The target is a DUF11 domain-containing protein from Pseudomonadota.

Target sequence: MIGKAWNALALAALFAAGIQPVAAQGTGSLTSKIELEKSTPSSDGQPPKKTYVAPDVVVPGDRVRVALTFTNNGATPAAGLNLVNPIPEGLMFDDTADTAGFGVSTDGGKTFGALAALTVPVGGAAPRPATAADVTHVRWLWPDAIAPGQSRSVAFFGRVR

Starting minibinder sequence: MLPVEIYVDEDGDPPFFVGDPDIPWKKIYQPNDKLVIYENKKGEILIITKKDEETWEFEFIEP

A model of the two together, with the target as the first chain:
């Protein structure tokens, strides 16, 4: 009767006619982080080192990482994941290392596919091959179930315009 | 089973939406910048809660 009982009684009263309270069918979390890529030259003949920092000041040509993590916080498997991400204004798509289930759109998220297989309209002429500058959205699609407590992490890279 | 369709919206608050974008959704409750609740015409409920600066939690409830 004390504490949360008032709220529980109100919900129970609404469904006292034999209707069970609706429980959440699924619970998830999404973490999103944008970071500036810094490239530090190596003096020992190795490739430059990459680090990722908060994007305090960015200039055209800077490379940023857009990283997302989904976690199934529920007690039952989640269906697959369809994660659609527009390219932020001021950013041009560069690439991704996360190729499983990856596709891009050049038509505002209406269709997705491999960039190399896409074309864009040219007024009154045959379509031309798409380029990274034409990408409007990226998507990762995983049809496999995501078990309770499991996470999926992906990132794409962009260039500041 | 949780059907996970996530649509990022960098200009939004929250900066994403979960669920079928082709179904009309109404924002039915948002008391602050850390909690928003949507409902669609099927009676499905989406609750989105800000946990910290980089992390959002969501609950999807079927009628």
């Amino acid at each position: 009767m004390i504490g949360k009982a008032w709220n529980a009684l109100a919900l129970a009263a609404l469904f006292a006619a034999g209707i069970q309270p609706v429980a959440a069918q699924g619970t998830g979390s999404l973490t999103s982080k944008i970071e500036l890529e810094k490239s530090t030259p190596s003096s020992d003949g190795q490739p430059p080192k990459k680090t990722y920092v908060a994007p305090d000041v960015v200039v055209p040509g800077d490379r940023v990482r857009v990283a997302l993590t989904f976690t199934n916080n529920g007690a039952t498997p989640a269906a697959g994941l369809n994660l659609v991400n527009p390219i932020p204004e001021g950013l041009m798509f560069d690439d991704t290392a996360d190729t499983a289930g990856f596709g891009v759109s050049t038509d505002g998220g209406k269709t997705f596919g491999a960039l190399a297989a896409l074309t864009v309209p040219v007024g009154g002429a045959a379509p031309r091959p798409a380029t990274a500058a034409d990408v409007t959205h990226v998507r990762w699609l995983w049809p496999d179930a995501i078990a309770p407590g499991q996470s999926r992490s992906v990132a794409f890279f962009g260039r500041v315009r | 089973m949780l059907p996970v369709e996530i649509y990022v919206d960098e200009d939004g608050d929250p900066p994403f939406f979960v669920g079928d974008p082709d179904i009309p959704w109404k924002k039915i409750y948002q008391p602050n910048d850390k909690l928003v609740i949507y409902e669609n015409k099927k009676g499905e409920i989406l609750i989105i809660t800000k946990k910290d600066e980089e992390t959002w939690e969501f609950e999807f409830i079927e009628p």

Every complex here is modeled, so the structures and binding outcomes are predictions, not measurements.

We begin with the starting design as the reference and make the replacements E5->D and E59->A. On the binder's first strand, E5 only grazes target N82, while E59, on its last strand, rests against target A24. Together they likely make a tighter binder, which becomes the reference. D5 hydrogen-bonds to N82, and A59 meets target F15. Binder Y29, I37 and T49 also settle against L9, A12 and F15 on a target helix. Trimming a charged side chain may let that hydrophobic surface come closer, though either replacement could be responsible.

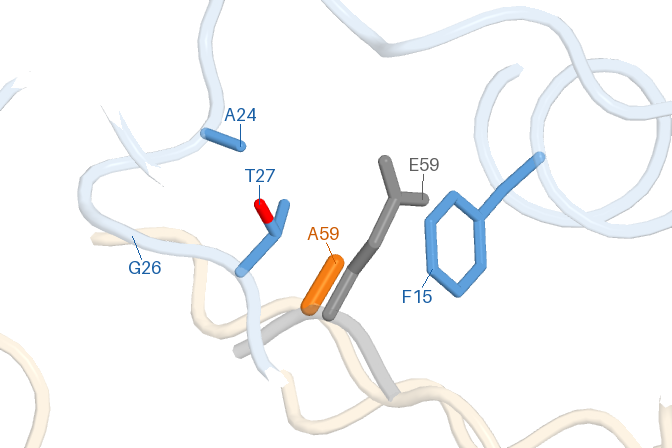
E59->A near target F15 and A24, with the old side chain in gray, the new one in orange and target residues in blue. The close-ups each come from a single predicted structure, whose polar contacts are dashed; the text goes by what most predictions agree on, which may be fewer bonds.

Round two brings E10->R, I45->N and F58->Y. E10, in a binder loop, brushes target P88, and I45 has no lasting contact. F58 pairs its backbone with target G28 and leans on G28 and F70. The prediction classes this mutant as affinity-enhancing, and we carry all three forward. R10 hydrogen-bonds to target S32 and lies along I34, N45 skims A8, and Y58 adds T27 to its predecessor's contacts. Arginine's long reach may help, but this round cannot divide the credit.

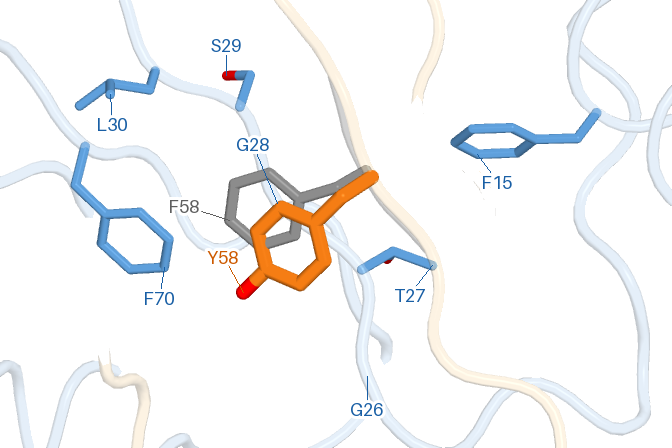
F58->Y among target T27, G28 and F70.

Next come L2->A, Y7->Q and E44->F. Binder L2 touches target Q25 and makes a backbone hydrogen bond to A79, Y7 covers target V84, and E44 has no regular partner. It would seem that these leave predicted affinity much lower. The model finds no reliable placement for the binder, so we have no new contacts to read. Losing hydrophobic bulk at positions 2 and 7 is one possible cause.

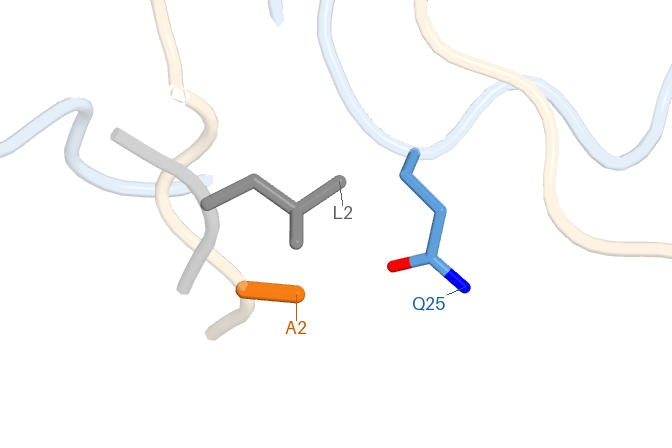
L2->A beside target Q25.

Round four tries D5->S and R10->T, changing the residues that hydrogen-bond to target N82 and S32, respectively. The pair likely makes a looser binder than the reference. S5 just grazes N82, and T10 brushes target N85 and P88, with both hydrogen bonds gone. These side chains are probably too short to reach the old partners.

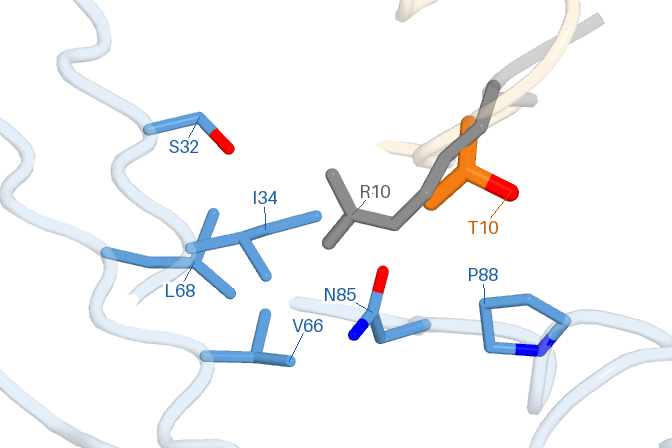
R10->T near target S32, I34, N85 and P88.

Now we take Y58->F and E62->A. Binder Y58 lies against target T27, G28 and F70, and E62 against Q25. The predicted class is affinity-neutral, and the reference stays. F58 keeps the backbone bond and the F70 contact, trading T27 for S29, and A62 still touches Q25. Binder R10 switches its hydrogen bond from target S32 to N85. Neither the tyrosine hydroxyl nor the acid at 62 looks essential.

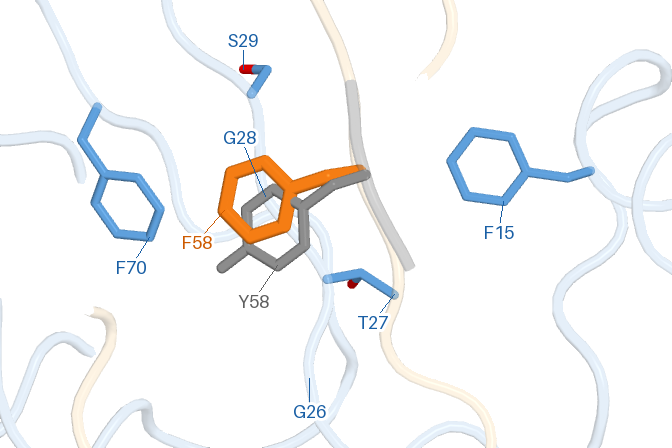
Y58->F with target T27, G28, S29 and F70.

Round six pairs I37->A with E54->D. Binder I37 sits against A8 and A12 of the target helix, while E54 bonds to the backbone of target S32 and lies beside K33. These appear to leave predicted affinity about where it was, so neither is kept. D54 preserves the charge and both contacts. A37 only skims A12, but binder Y29 now reaches that residue, perhaps making up the difference.

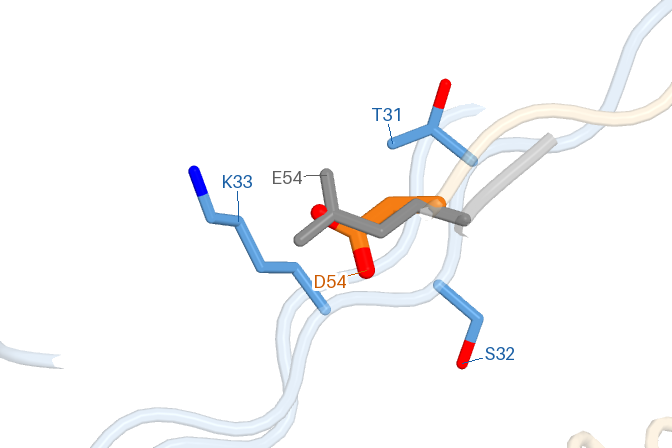
E54->D beside target T31, S32 and K33.

Then we try G43->D and E54->N. Binder G43 lightly touches target K4, and E54 again adjoins S32 and K33. The binder likely becomes looser than the reference. D43 forms a salt bridge with K4, but N54 loses K33 and the pose shifts. Binder V4 gives up its backbone bond to target N82, and R10 its bond to S32. The new salt bridge may pull the binder out of place, or the missing charge at 54 may release it.

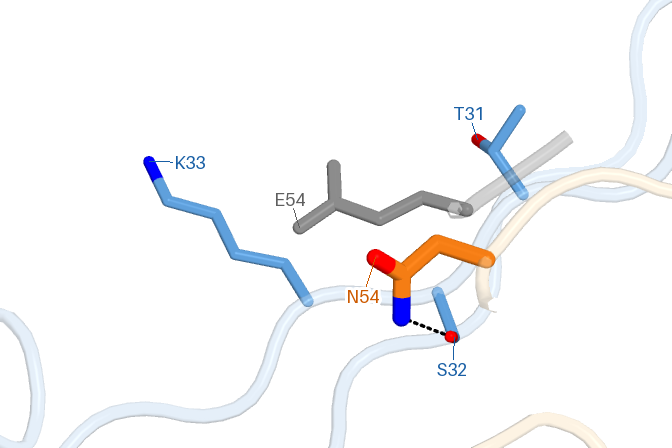
E54->N beside target T31, S32 and K33.

Round eight combines V4->P and I37->L. Binder V4 nestles against target F70 and L81 and makes backbone hydrogen bonds to G80 and N82, while I37 touches A8 and A12. This mutant is predicted to be strongly affinity-reducing. The binder moves, P4 has no lasting contact, and L37 keeps only A8. Nearby, D5 loses target N82 and I6 loses F70. Proline lacks an amide hydrogen and fits poorly in a paired strand, which makes it the likelier cause.

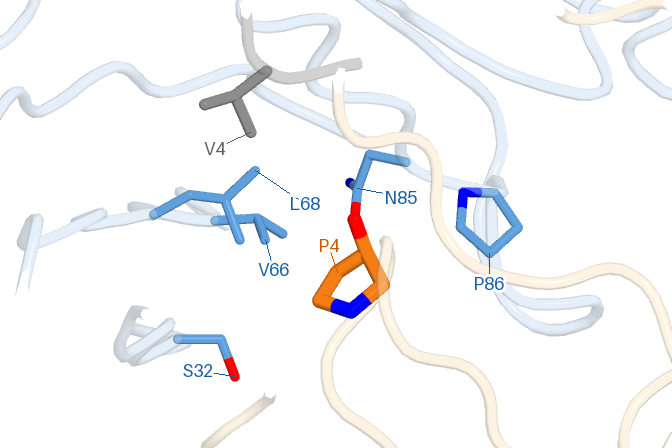
V4->P, with the old binder laid onto the new pose, near target S32, V66, L68, N85 and P86.

We turn to L2->F, E54->S and Y58->N. Binder L2 contacts target Q25 and A79, E54 contacts S32 and K33, and Y58 spans T27, G28 and F70. It would seem that the three leave predicted affinity far lower, and no dependable pose emerges. Removing the ring at 58 is a plausible reason, since phenylalanine is tolerated there, but the other replacements could contribute.

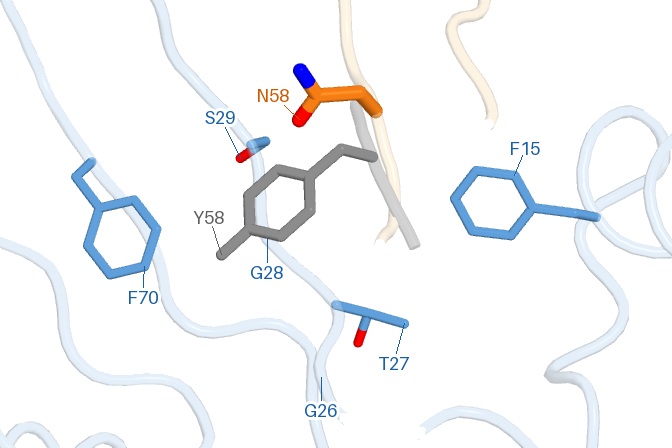
Y58->N, with the variant laid onto the earlier pose, near target T27, G28 and F70.

Round ten makes D5->N, R10->E and F60->Y. Binder D5 hydrogen-bonds to target N82, R10 engages S32 and I34, and F60 pairs its backbone with Q25 and G26. The result is likely a looser binder than the reference. N5 and Y60 keep their predecessors' bonds, while E10 trades S32 for target N85 and touches I34 and P88. Binder I47, T49 and E57 lose contacts with the target helix. That loss or the charge reversal at 10 may account for the decline.

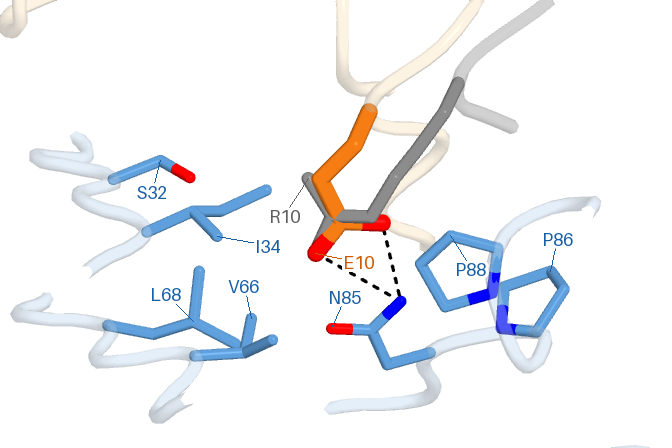
R10->E among target S32, I34, N85 and P88.

Next are I37->V and T49->R, on binder strands facing the target helix. I37 touches target A8 and A12, and T49 touches F15. The prediction is affinity-enhancing, and this design becomes the reference. R49 lies along F15 and A16 and hydrogen-bonds to the F15 backbone, while V37 only grazes A12. Binder L35 also gains target A16, and A59 gains P21. Arginine seems well suited here, with a long aliphatic stem for the hydrophobic surface and a polar tip for a backbone carbonyl, although it is not tested alone.

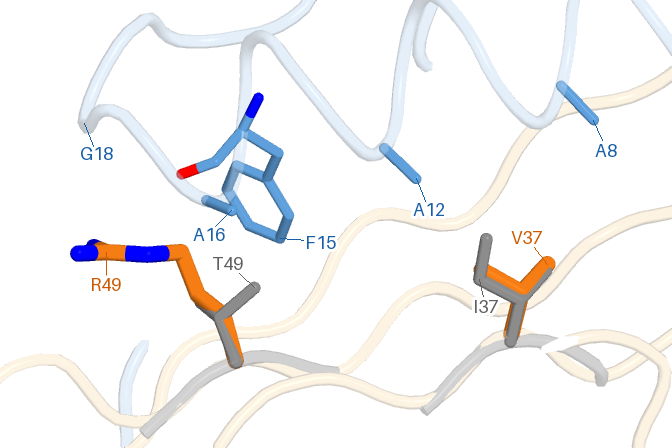
T49->R and I37->V beside target A8, A12, F15 and A16.

Round twelve introduces P14->V and E57->A. P14 sits in a binder loop with no regular target partner, and E57 lies against target F15 and S29. These appear to leave predicted affinity higher, and both join the reference. V14 still has no partner, and A57 only skims F15, G28 and S29. Binder R10 leaves S32 to hydrogen-bond to the backbone of target P86 and rest on P88, while V8 gains P86. Removing an acid beside F15 may help, as it may at position 59, but the local contacts do not explain the gain.

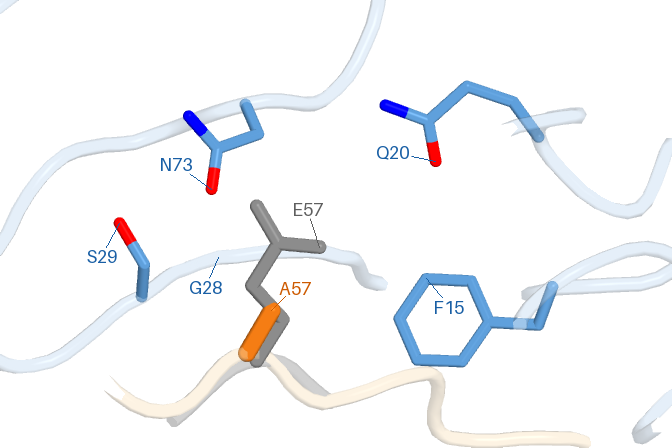
E57->A near target F15, G28 and S29.

Now we restore two starting residues with R10->E and N45->I. Binder R10 holds target P86 and P88, and N45 brushes A8. This likely makes a far looser binder than the reference. I45 sits more fully against A8, but E10 has no lasting contact, and binder E54 loses the salt bridge it makes with target K33 in the reference. Glutamate cannot donate a hydrogen bond to a backbone carbonyl, which may explain the loss of P86.

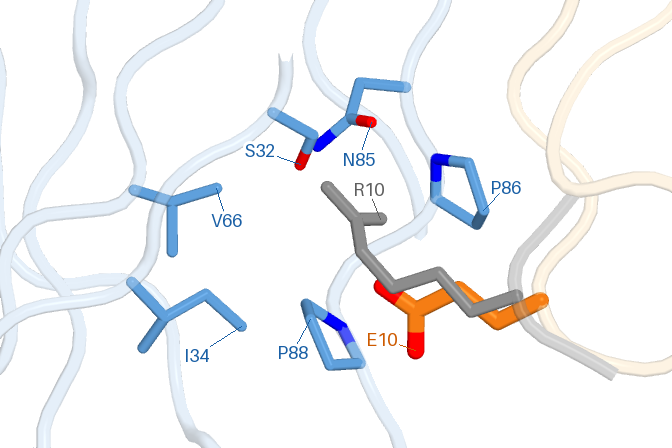
R10->E near target N85, P86 and P88.

Round fourteen tests R10->K and R49->N. These binder arginines hydrogen-bond to the target backbone, R10 at P86 and R49 at F15. The mutant is classed as strongly affinity-reducing in the prediction, and the model cannot place it with confidence. Lysine keeps the charge but offers fewer hydrogen-bond donors, and asparagine lacks arginine's reach. Either could matter.

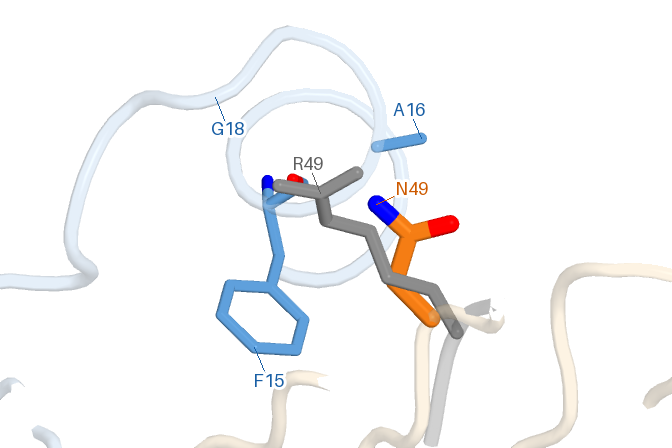
R49->N, with the variant laid onto the earlier pose, near target F15, A16 and G18.

We move to Y7->T, R10->E and A57->E. Binder Y7 covers target V84, R10 holds P86 and P88, and A57 skims F15, G28 and S29. It would seem that these leave predicted affinity much lower. T7 still touches V84 and E57 lies against F15 and S29, but E10 now bonds to target H137. Binder V4 loses its backbone bonds to G80 and N82, and the E54 salt bridge disappears. The first strand seems to slip from its usual pairing.

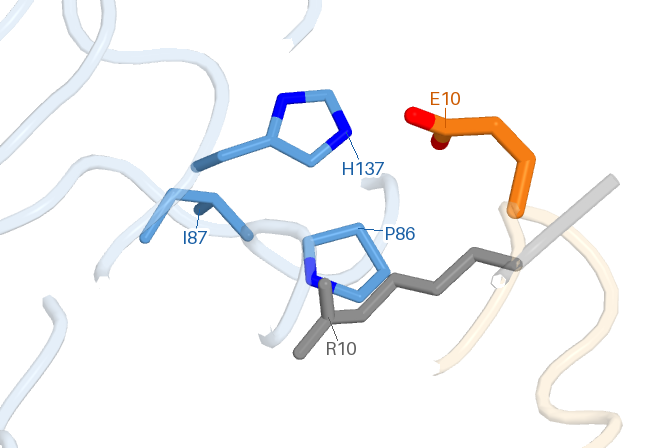
R10->E, with the old binder laid onto the new pose, near target P86, I87 and H137.

Round sixteen uses just R10->E and A57->E, again changing the partner of target P86 and P88 and the small residue near F15. These likely make a far looser binder than the reference, so the decline does not require Y7->T. E57 meets F15 and S29, but E10 finds no regular partner. Binder V4, E54 and T55 lose interactions with target G80, K33 and T31, respectively. Earlier references accommodate E57, so suspicion falls mainly on position 10.

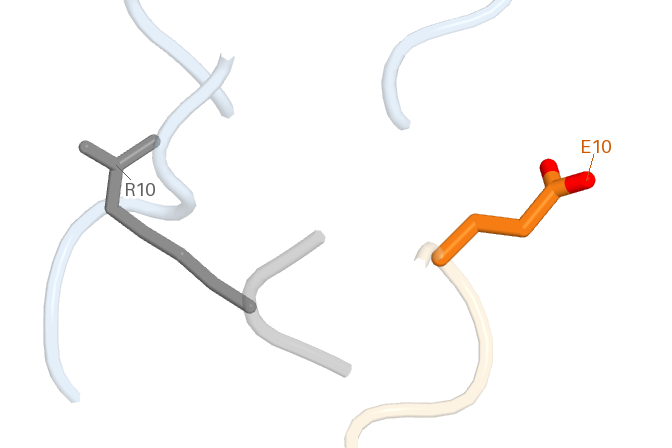
R10->E, with the old binder laid onto the new pose and no target residue close enough to draw.

Then come R10->E, K34->D and N45->I. Binder R10 engages target P86 and P88, K34 is in a loop with no lasting target contact, and N45 grazes A8. The predicted class is strongly affinity-reducing. I45 rests on A8, while E10 and D34 have no stable partners. Binder V4 loses its bond to target G80, D5 its bond to N82, and E54 its salt bridge. This resembles round thirteen, and R10->E is again the shared suspect, though never isolated.

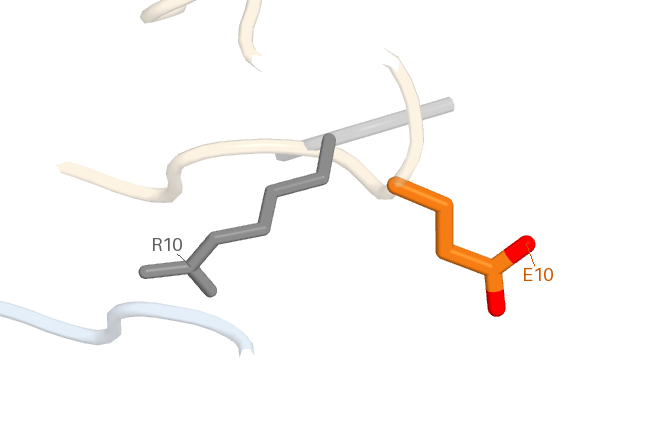
R10->E, showing the old binder laid onto the new pose, with no target residue within drawing range.

Round eighteen makes Y7->T and Y38->F. Binder Y7 covers target V84, and Y38 has no regular contact with the target. These appear to leave predicted affinity far lower. Neither new residue holds the target, and binder V4, R10 and E54 lose their bonds to target G80, P86 and K33, respectively. The ring at 7 may steady the first strand, although an effect of Y38->F on the binder's own fold is also possible.

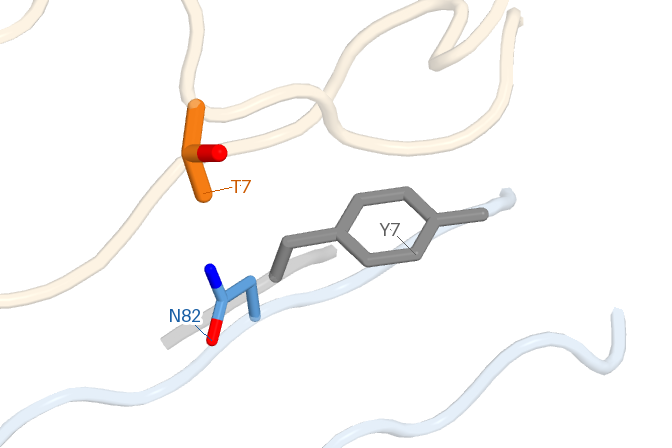
Y7->T, with the old binder laid onto the new pose, near target N82.

The best design overall is the one from round twelve. It carries E5->D, E10->R, P14->V, I37->V, I45->N, T49->R, E57->A, F58->Y and E59->A, and it is predicted to bind far more tightly than the start, with a confidently modeled interface.

Its sequence is: MLPVDIYVDRDGDVPFFVGDPDIPWKKIYQPNDKLVVYENKKGENLIIRKKDEETWAYAFIEP

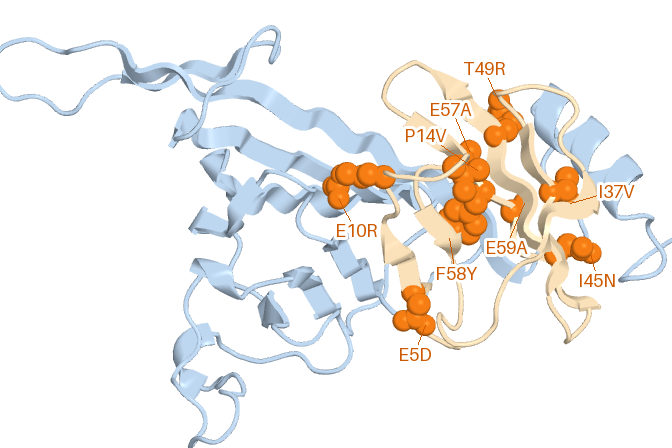
The whole final complex, with the target in pale blue, the binder in pale orange and side chains that differ from the start as orange spheres.

So what does this target want? The predictions favor a binder that pairs backbone to backbone with two target strands: binder positions 4 to 8 along target G80 to V84, and positions 54 to 62 along target Q25 to S32. They favor hydrophobic side chains at binder 4 and 6 and an aromatic ring at 58, all against target F70, along with tyrosine at 7 over V84. Binder 5 does well with a hydrogen-bonding partner for target N82, and 54 with an acid beside K33.

Against the target helix, the favored design offers hydrophobic contacts from binder Y29, L35 and I47, and small residues at 57 and 59 near target F15. Arginines at binder 10 and 49 reach the target backbone at P86 and F15. Positions 37 and 62 look more forgiving.

The predictions argue against proline in the pairing strand, an acid or a short side chain at 10, and giving up the rings at 7 and 58, the charge at 54 or the reach at 49. Since every round changes several residues together, each of these preferences remains an inference.